# Side-chain swaps in a nanobody against RsfS

The target is ribosomal silencing factor RsfS from Planctomycetaceae: MTNATQTRVSKTDGQVTAIRSEAVVQRALENACRIANVCDEYRGLDTVVLDLTQVTPLFDYFVVTTGKSRRQLHAIADHSDDAMRDVGSQRRSTSGYETEWVCQDYGDVVLHVFSPDARNLYDLENLWADAPRVDWQAAVNNA

Starting nanobody, numbered sequentially along the chain: DVQLQASGGGSVQAGGSLRLSCVASQNISSINLIGWYRQVPGSQRERVALIINRLNNYAGSVEGRFTISRDNAKNSIYLQMNNLKPEDSAVYYCRAFSGREYWGQGTQVTVSS

Folding the sequences together gives this model.
Amino acid sequence: MTNATQTRVSKTDGQVTAIRSEAVVQRALENACRIANVCDEYRGLDTVVLDLTQVTPLFDYFVVTTGKSRRQLHAIADHSDDAMRDVGSQRRSTSGYETEWVCQDYGDVVLHVFSPDARNLYDLENLWADAPRVDWQAAVNNA
Amino acid sequence: DVQLQASGGGSVQAGGSLRLSCVASQNISSINLIGWYRQVPGSQRERVALIINRLNNYAGSVEGRFTISRDNAKNSIYLQMNNLKPEDSAVYYCRAFSGREYWGQGTQVTVSS
């Protein structure tokens, strides 16, 4: 028996249609943990994975981390992109690469790499304080 | 520099609707954060609705009543405000982060009982 998929479609016609299957969301979870592992490998601080699967049909996960220098922000972003490319996930966009807040959007997962000051200022975790956090370190340790 | 021009404010009775617009002077397709804040005299600006990486975030007081959207071709964001209440009366400001913060000049919304 298949589980019901989470459904998000316009309500203007009175119908709700499944947008993402459980298999697609599970692959997104694996990718989020993959990116979080790269953040850890490149010494990103306070890496958090936010579970947005119950918040929106557009994204499944945000990965948020902190780098102490422009060079570290770029290393985290660039090596995360390499890891995602290796599993066939194409980057849809990058924004803020030359700033204190780098965003890399892969469709299902978005990586946010902040300087310490930018992380505190924009406080994305508080904007979605009620979103569950993923225990991504358990996934890394089981490898 | 990014210049932001807000418009669409006005007076409306409770239960009514308004649509705010904010036009940017430059391309907004790659902006990390863009959205709306509001301010009542004597108070700090408060978040109303934001778009972060295509994900919308709403203040609890407006969720279900307000809808933020973006039209990249027109370099514009919008705030559709339905079922307006007197406590929604404020000056509404658009905000964007594009390497640094930018604020629009604001547009007044007044909701009467």

None of these binders has been made or assayed; all structures and binding effects are predictions.

Trial 1. The swaps are L33M/I52V; relative to the starting design, predicted binding improves. Binder M33 lies against target W101 and Y122, as the leucine does, and the smaller V52 retains target W101, L124 and W128. The unchanged partners leave the gain unexplained. This variant becomes the template, the best design so far and the basis for further swaps.

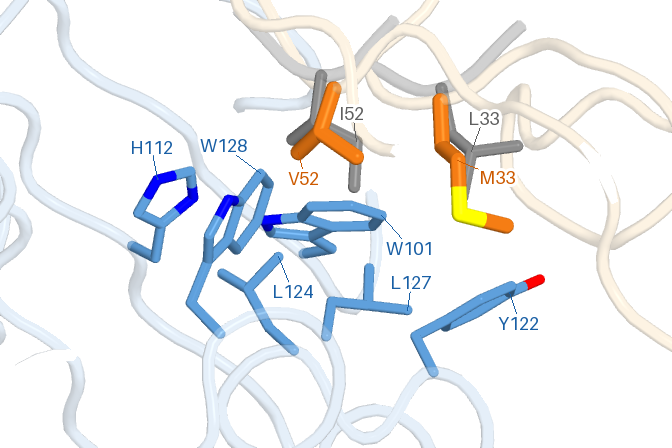
I52V and L33M beside target W101, Y122, L124 and W128, with old side chains gray, new ones orange and target residues blue. Here and below, any dashes link polar atoms that lie close in one sampled model; only those that persist from model to model count as bonds in the text.

Trial 2. The computed affinity conferred by N32S/L55Y roughly equals that of the template. Binder S32 gives up hydrogen bonds to target S95 and the W101 backbone, while Y55 trades target T56 and F59 for a hydrogen bond to D60. The binder shifts, and its CDR3 gains contacts at target L121 and Y122 as others lapse. Gains and losses may cancel, and the template stands.

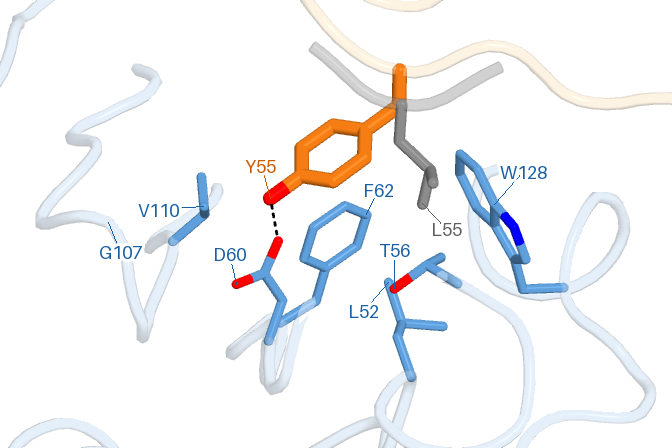
L55Y with target T56, D60, F62 and W128.

Trial 3. Per the model, S29D/N53V/F97Y probably boosts affinity for the target. In CDR3, Y97 keeps its ring against target W101 and Y122 and adds a hydrogen bond to the W101 backbone. Binder V53 retains target F59 but loses C103 and a hydrogen bond to D105, while position 29 has no lasting contact in either form. The tyrosine hydroxyl plausibly helps, although its effect is not isolated. All three swaps enter the template.

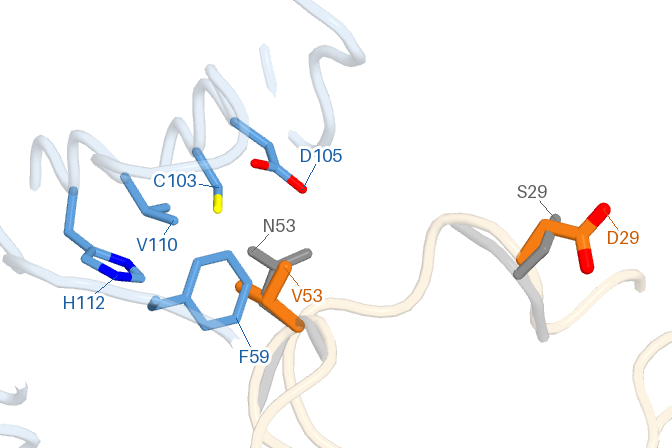
N53V and S29D, shown with target F59, C103 and D105.

Trial 4. With V53Y/L55N, the modelled binder appears to bind far less tightly. In the template's CDR2, V53 touches target F59, and L55 rests on target T56, F59, F62 and W128. The variant cannot be placed reliably, so crowding by tyrosine and a poor match between asparagine and this largely nonpolar patch are only inferences. Neither swap is kept.

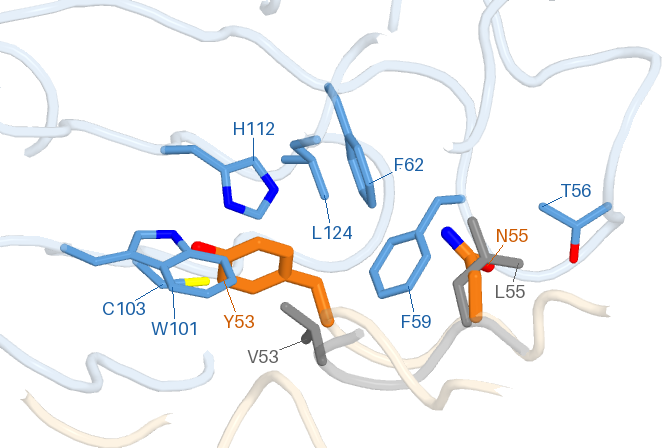
V53Y and L55N laid onto the earlier design's pose, with target T56, F59, F62 and C103.

Trial 5. The swaps are R54L/Y97K; relative to the template, predicted binding deteriorates sharply. Leucine cannot form the salt bridge between binder R54 and target D105, and lysine lacks the ring that Y97 sets against target W101 and Y122. No dependable pose emerges to show which loss matters more, and the template is retained.

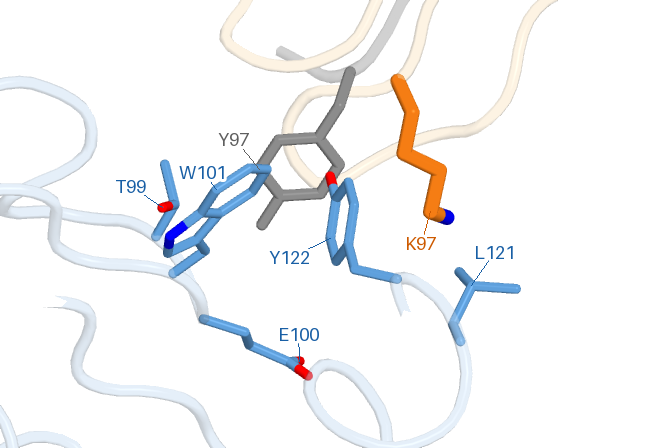
Y97K with target T99, E100, W101 and Y122.

Trial 6. The predicted affinity conferred by N57L/G99Y trails far behind that of the template. Binder L57 touches target L127 and W128 but cannot reproduce the asparagine's hydrogen bond to the L127 backbone. Binder Y99 only grazes target E100 and Y122. Nearby, binder V52 loses target L124 and W128, and L55 loses target F62, suggesting a wider loosening of CDR2. Both swaps are discarded.

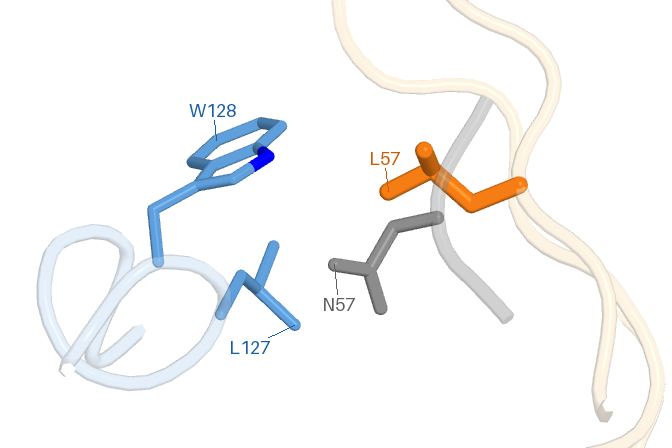
N57L beside target L127 and W128.

Trial 7. Per the model, M33S/V52I/N57Y probably lowers affinity greatly. The short binder S33 reaches target W101 but no longer Y122, while I52 has the same partners as the valine. Binder Y57 lies on target L127 and W128 without the backbone hydrogen bond, and binder L50 parts from L127. The changes at 33 and 57 could both contribute. The template stays.

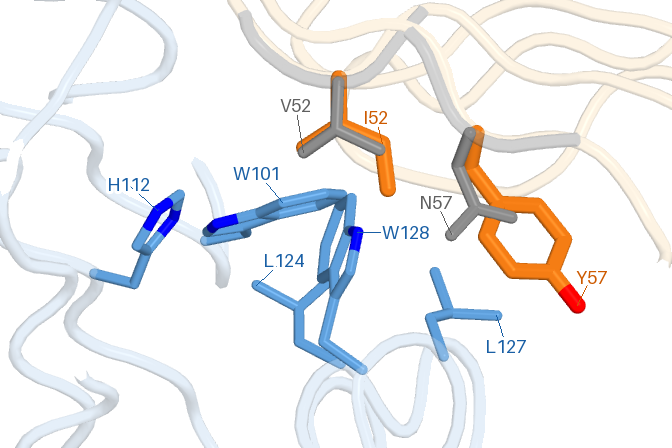
V52I and N57Y with target W101, L124, L127 and W128.

Trial 8. With N57K/R100W/E101Y, the binder is expected to hold the target much less tightly. The swaps remove the amide that bonds to the target L127 backbone and put large rings at two CDR3 positions that only skim target Y122. The variant's placement is too uncertain to assign new contacts or a cause, and it is set aside.

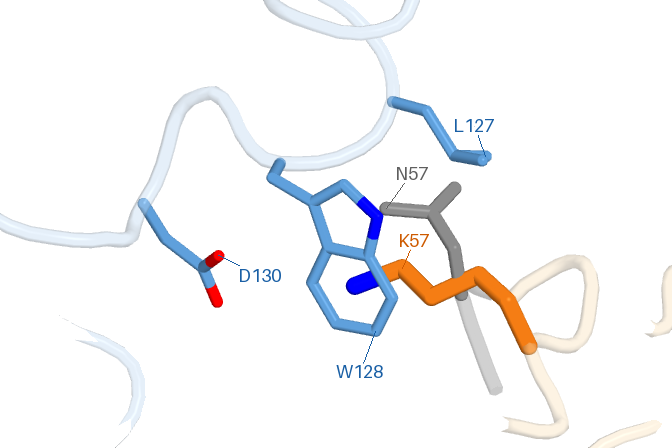
N57K with target L127, W128 and D130.

Trial 9. The swaps are N57H/E101R; against the template, computed binding deteriorates severely. Binder H57 preserves the hydrogen bond to the target L127 backbone and touches L127 and W128, so that bond alone does not secure the outcome. Binder R101 makes no persistent contact, and L55 loses target F62. Histidine's bulk or the charge reversal at 101 may matter, but the contacts do not settle this. Neither swap is adopted.

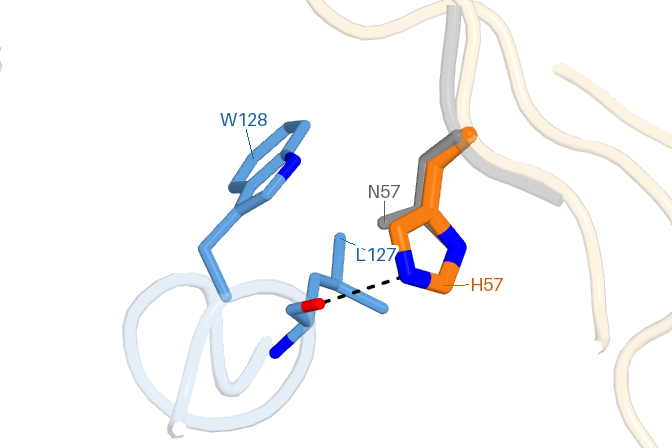
N57H beside target L127 and W128.

Trial 10. The modelled affinity conferred by N57D/G99L falls far below that of the template. Aspartate resembles asparagine in shape, but its charged side chain cannot donate a hydrogen bond, and binder D57 scarcely reaches target L127. Binder L99 gains contact with target T99, while L55 again loses target F62. The added CDR3 packing apparently cannot offset these losses, and the template is unchanged.

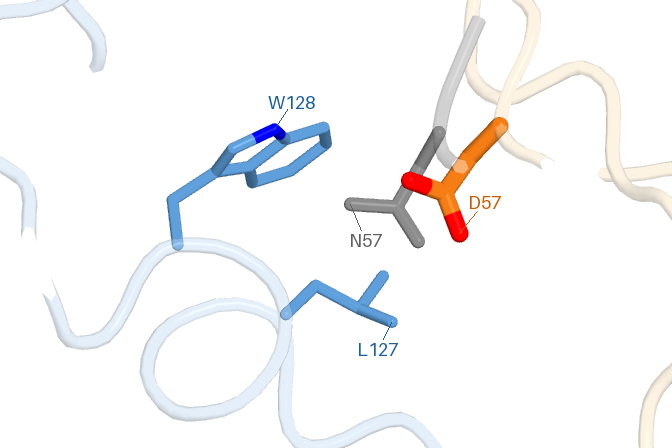
N57D with target L127 and W128.

Trial 11. Per the model, L55I/Y97F probably lowers affinity for the target. Binder I55, branched closer to the backbone than leucine, keeps target T56, F59 and W128 but misses F62. Binder F97 retains target Y122 while losing both its packing and its hydrogen bond at W101. This fits a role for the hydroxyl introduced in trial 3, although the two swaps cannot be separated. Both are dropped.

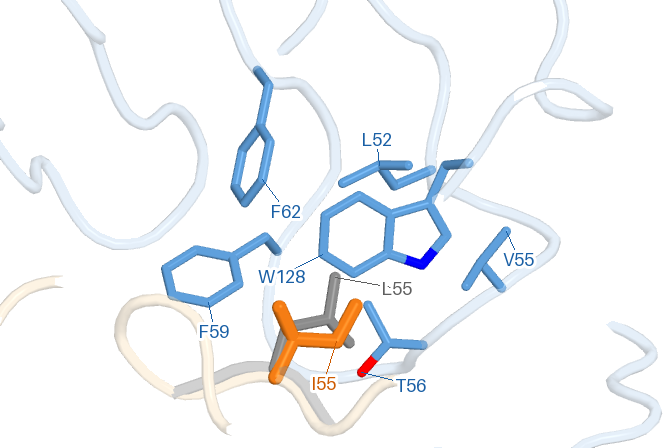
L55I among target T56, F59, F62 and W128.

Trial 12. With L55M/N57L/R95K, the modelled binder appears to bind much less tightly. Binder M55 exchanges target F62 for L58, L57 picks up target T7 but lacks the bond to the L127 backbone, and K95 remains peripheral. The binder repositions, and its Y97 loses the hydrogen bond to the target W101 backbone. The new packing seems a poor substitute for these polar anchors, and the template stands.

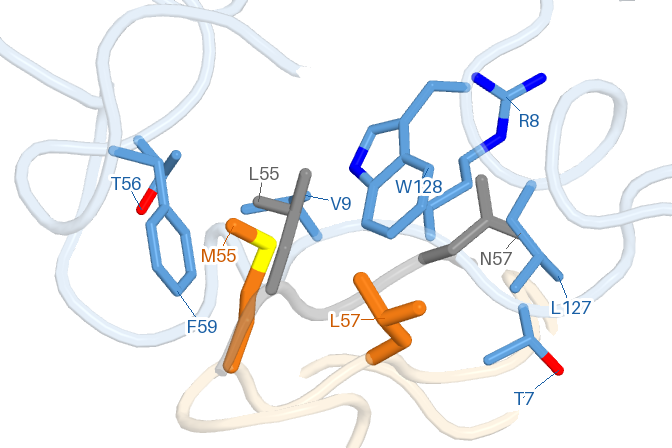
L55M and N57L with target T7, T56, F59, L127 and W128.

Trial 13. The swaps are N32Y/M33F; relative to the template, predicted binding improves. In CDR1, Y32 keeps a hydrogen bond to the target W101 backbone, gives up the one to S95, and lies across S95, W101 and C103. Binder F33 keeps target W101 and Y122. In CDR2, V52 trades target W101 for F62, V53 reaches target V110, and R54 bonds to the target G107 backbone. The two rings may cover the surface around W101 more fully, and they join the template together.

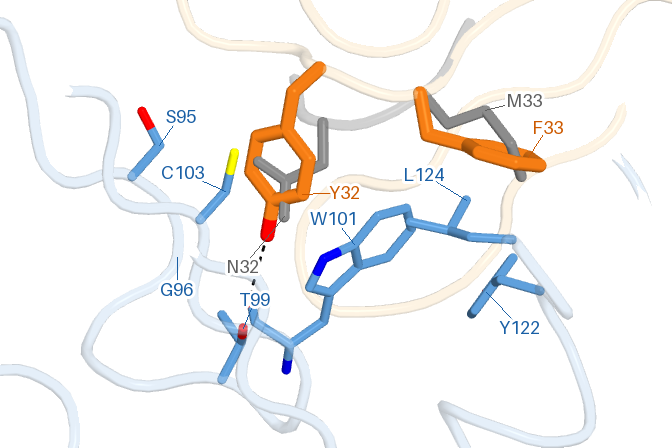
N32Y and M33F with target S95, W101, C103 and Y122.

Trial 14. The computed affinity conferred by R54S/G99D trails that of the new template by a wide margin. Binder S54 loses the salt bridge to target D105 and the bond to the G107 backbone, and only brushes L58 and F59. Binder V52 and V53 also lose target F62 and V110, respectively. Binder D99, like the glycine, hardly meets the target, so the arginine's removal is the likelier cause, though the added charge could contribute. Neither swap is kept.

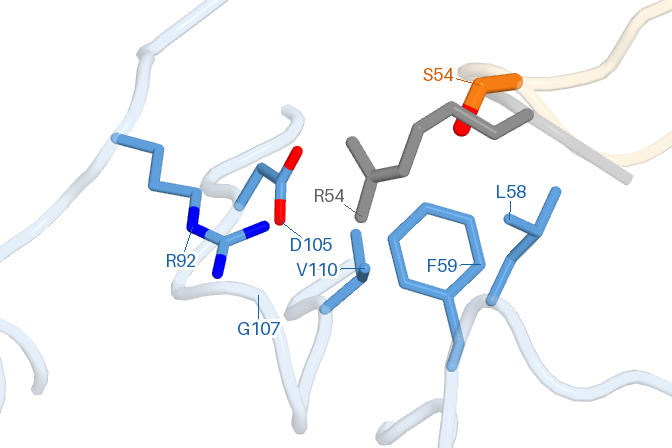
R54S with target F59, R92, D105 and G107.

Trial 15. Per the model, R54H/Y97I probably lowers affinity steeply. Binder H54 makes only a glancing contact with target L58 and has no salt bridge. Binder I97 touches target L121 and Y122 but forfeits the tyrosine's hydrogen bonds to T99 and the backbone of E100 and W101. The pose moves, with binder Y32 losing its hydrogen bond to target W101 and F33 its packing there, which suggests these anchors support one another. The template is retained.

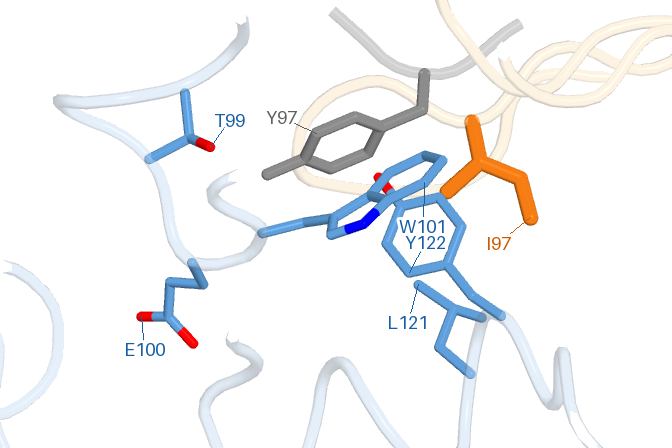
Y97I with target T99, E100, W101, L121 and Y122.

Trial 16. With Y32D/F33I/N57M, the binder is predicted to bind far less tightly. The swaps remove both CDR1 rings from around target W101, along with the amide that bonds to the target L127 backbone. Any of these losses could matter, but there is no trustworthy pose from which to judge. The variant is not carried forward.

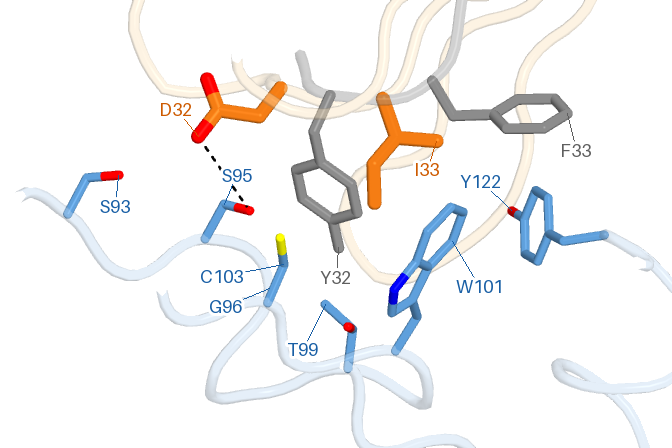
Y32D and F33I with target S95, W101, C103 and Y122.

Trial 17. The swaps are Y32T/F33V/V53P; relative to the template, modelled binding deteriorates greatly. The small binder T32 and V33 presumably cover less of target W101 and its neighbours, and proline may distort CDR2 where V53 meets target F62 and V110. These explanations are tentative because the variant's position is unresolved. The template stays.

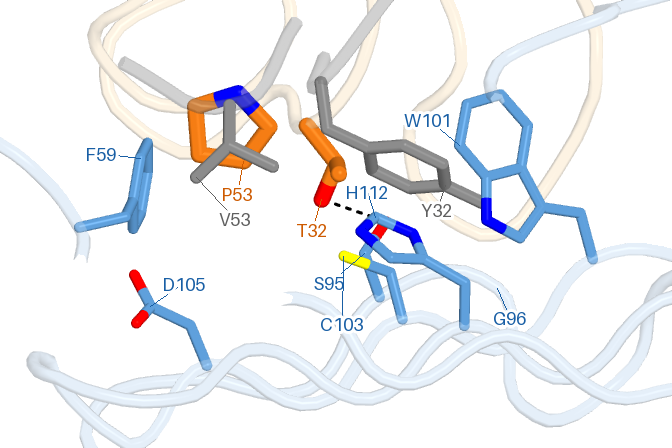
Y32T and V53P with target F59, S95, W101 and C103.

The best design overall comes from trial 13. It carries S29D/N32Y/L33F/I52V/N53V/F97Y relative to the start and is predicted to bind far better, with a confidently modelled interface.

Final sequence: DVQLQASGGGSVQAGGSLRLSCVASQNIDSIYFIGWYRQVPGSQRERVALIVVRLNNYAGSVEGRFTISRDNAKNSIYLQMNNLKPEDSAVYYCRAYSGREYWGQGTQVTVSS

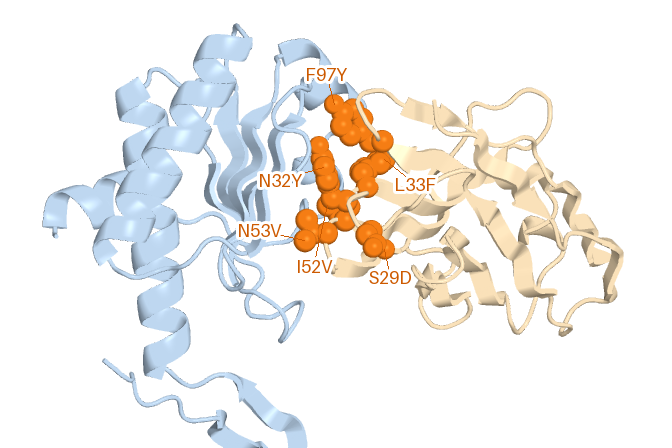
The whole final complex, with the target pale blue, the binder pale orange and side chains that differ from the start as orange spheres.

The predictions favor aromatic binder residues around target W101 and Y122: phenylalanine at 33, and tyrosines at 32 and 97, which combine ring packing with hydrogen bonds to the target backbone. In CDR2 they favor compact nonpolar side chains, V52, V53 and L55, against the target patch that includes F59, F62, V110, L124 and W128. Two polar binder residues complete this region: R54, long and positive enough to pair with target D105, and N57, a small neutral amide that bonds to the target L127 backbone. Binder R47 and L50 also rest against L127.

The predictions disfavor replacing binder R54 or N57, since every variant that does so fares far worse. They also argue against stripping the rings from 32 and 33 or from 97. No replacement for L55 appears in an improved design, although tyrosine is tolerated in one pairing, and swaps at the marginal binder positions 99 to 101 never make up for the changes that accompany them. Because every trial combines swaps, these preferences are inferred from recurring patterns and contacts.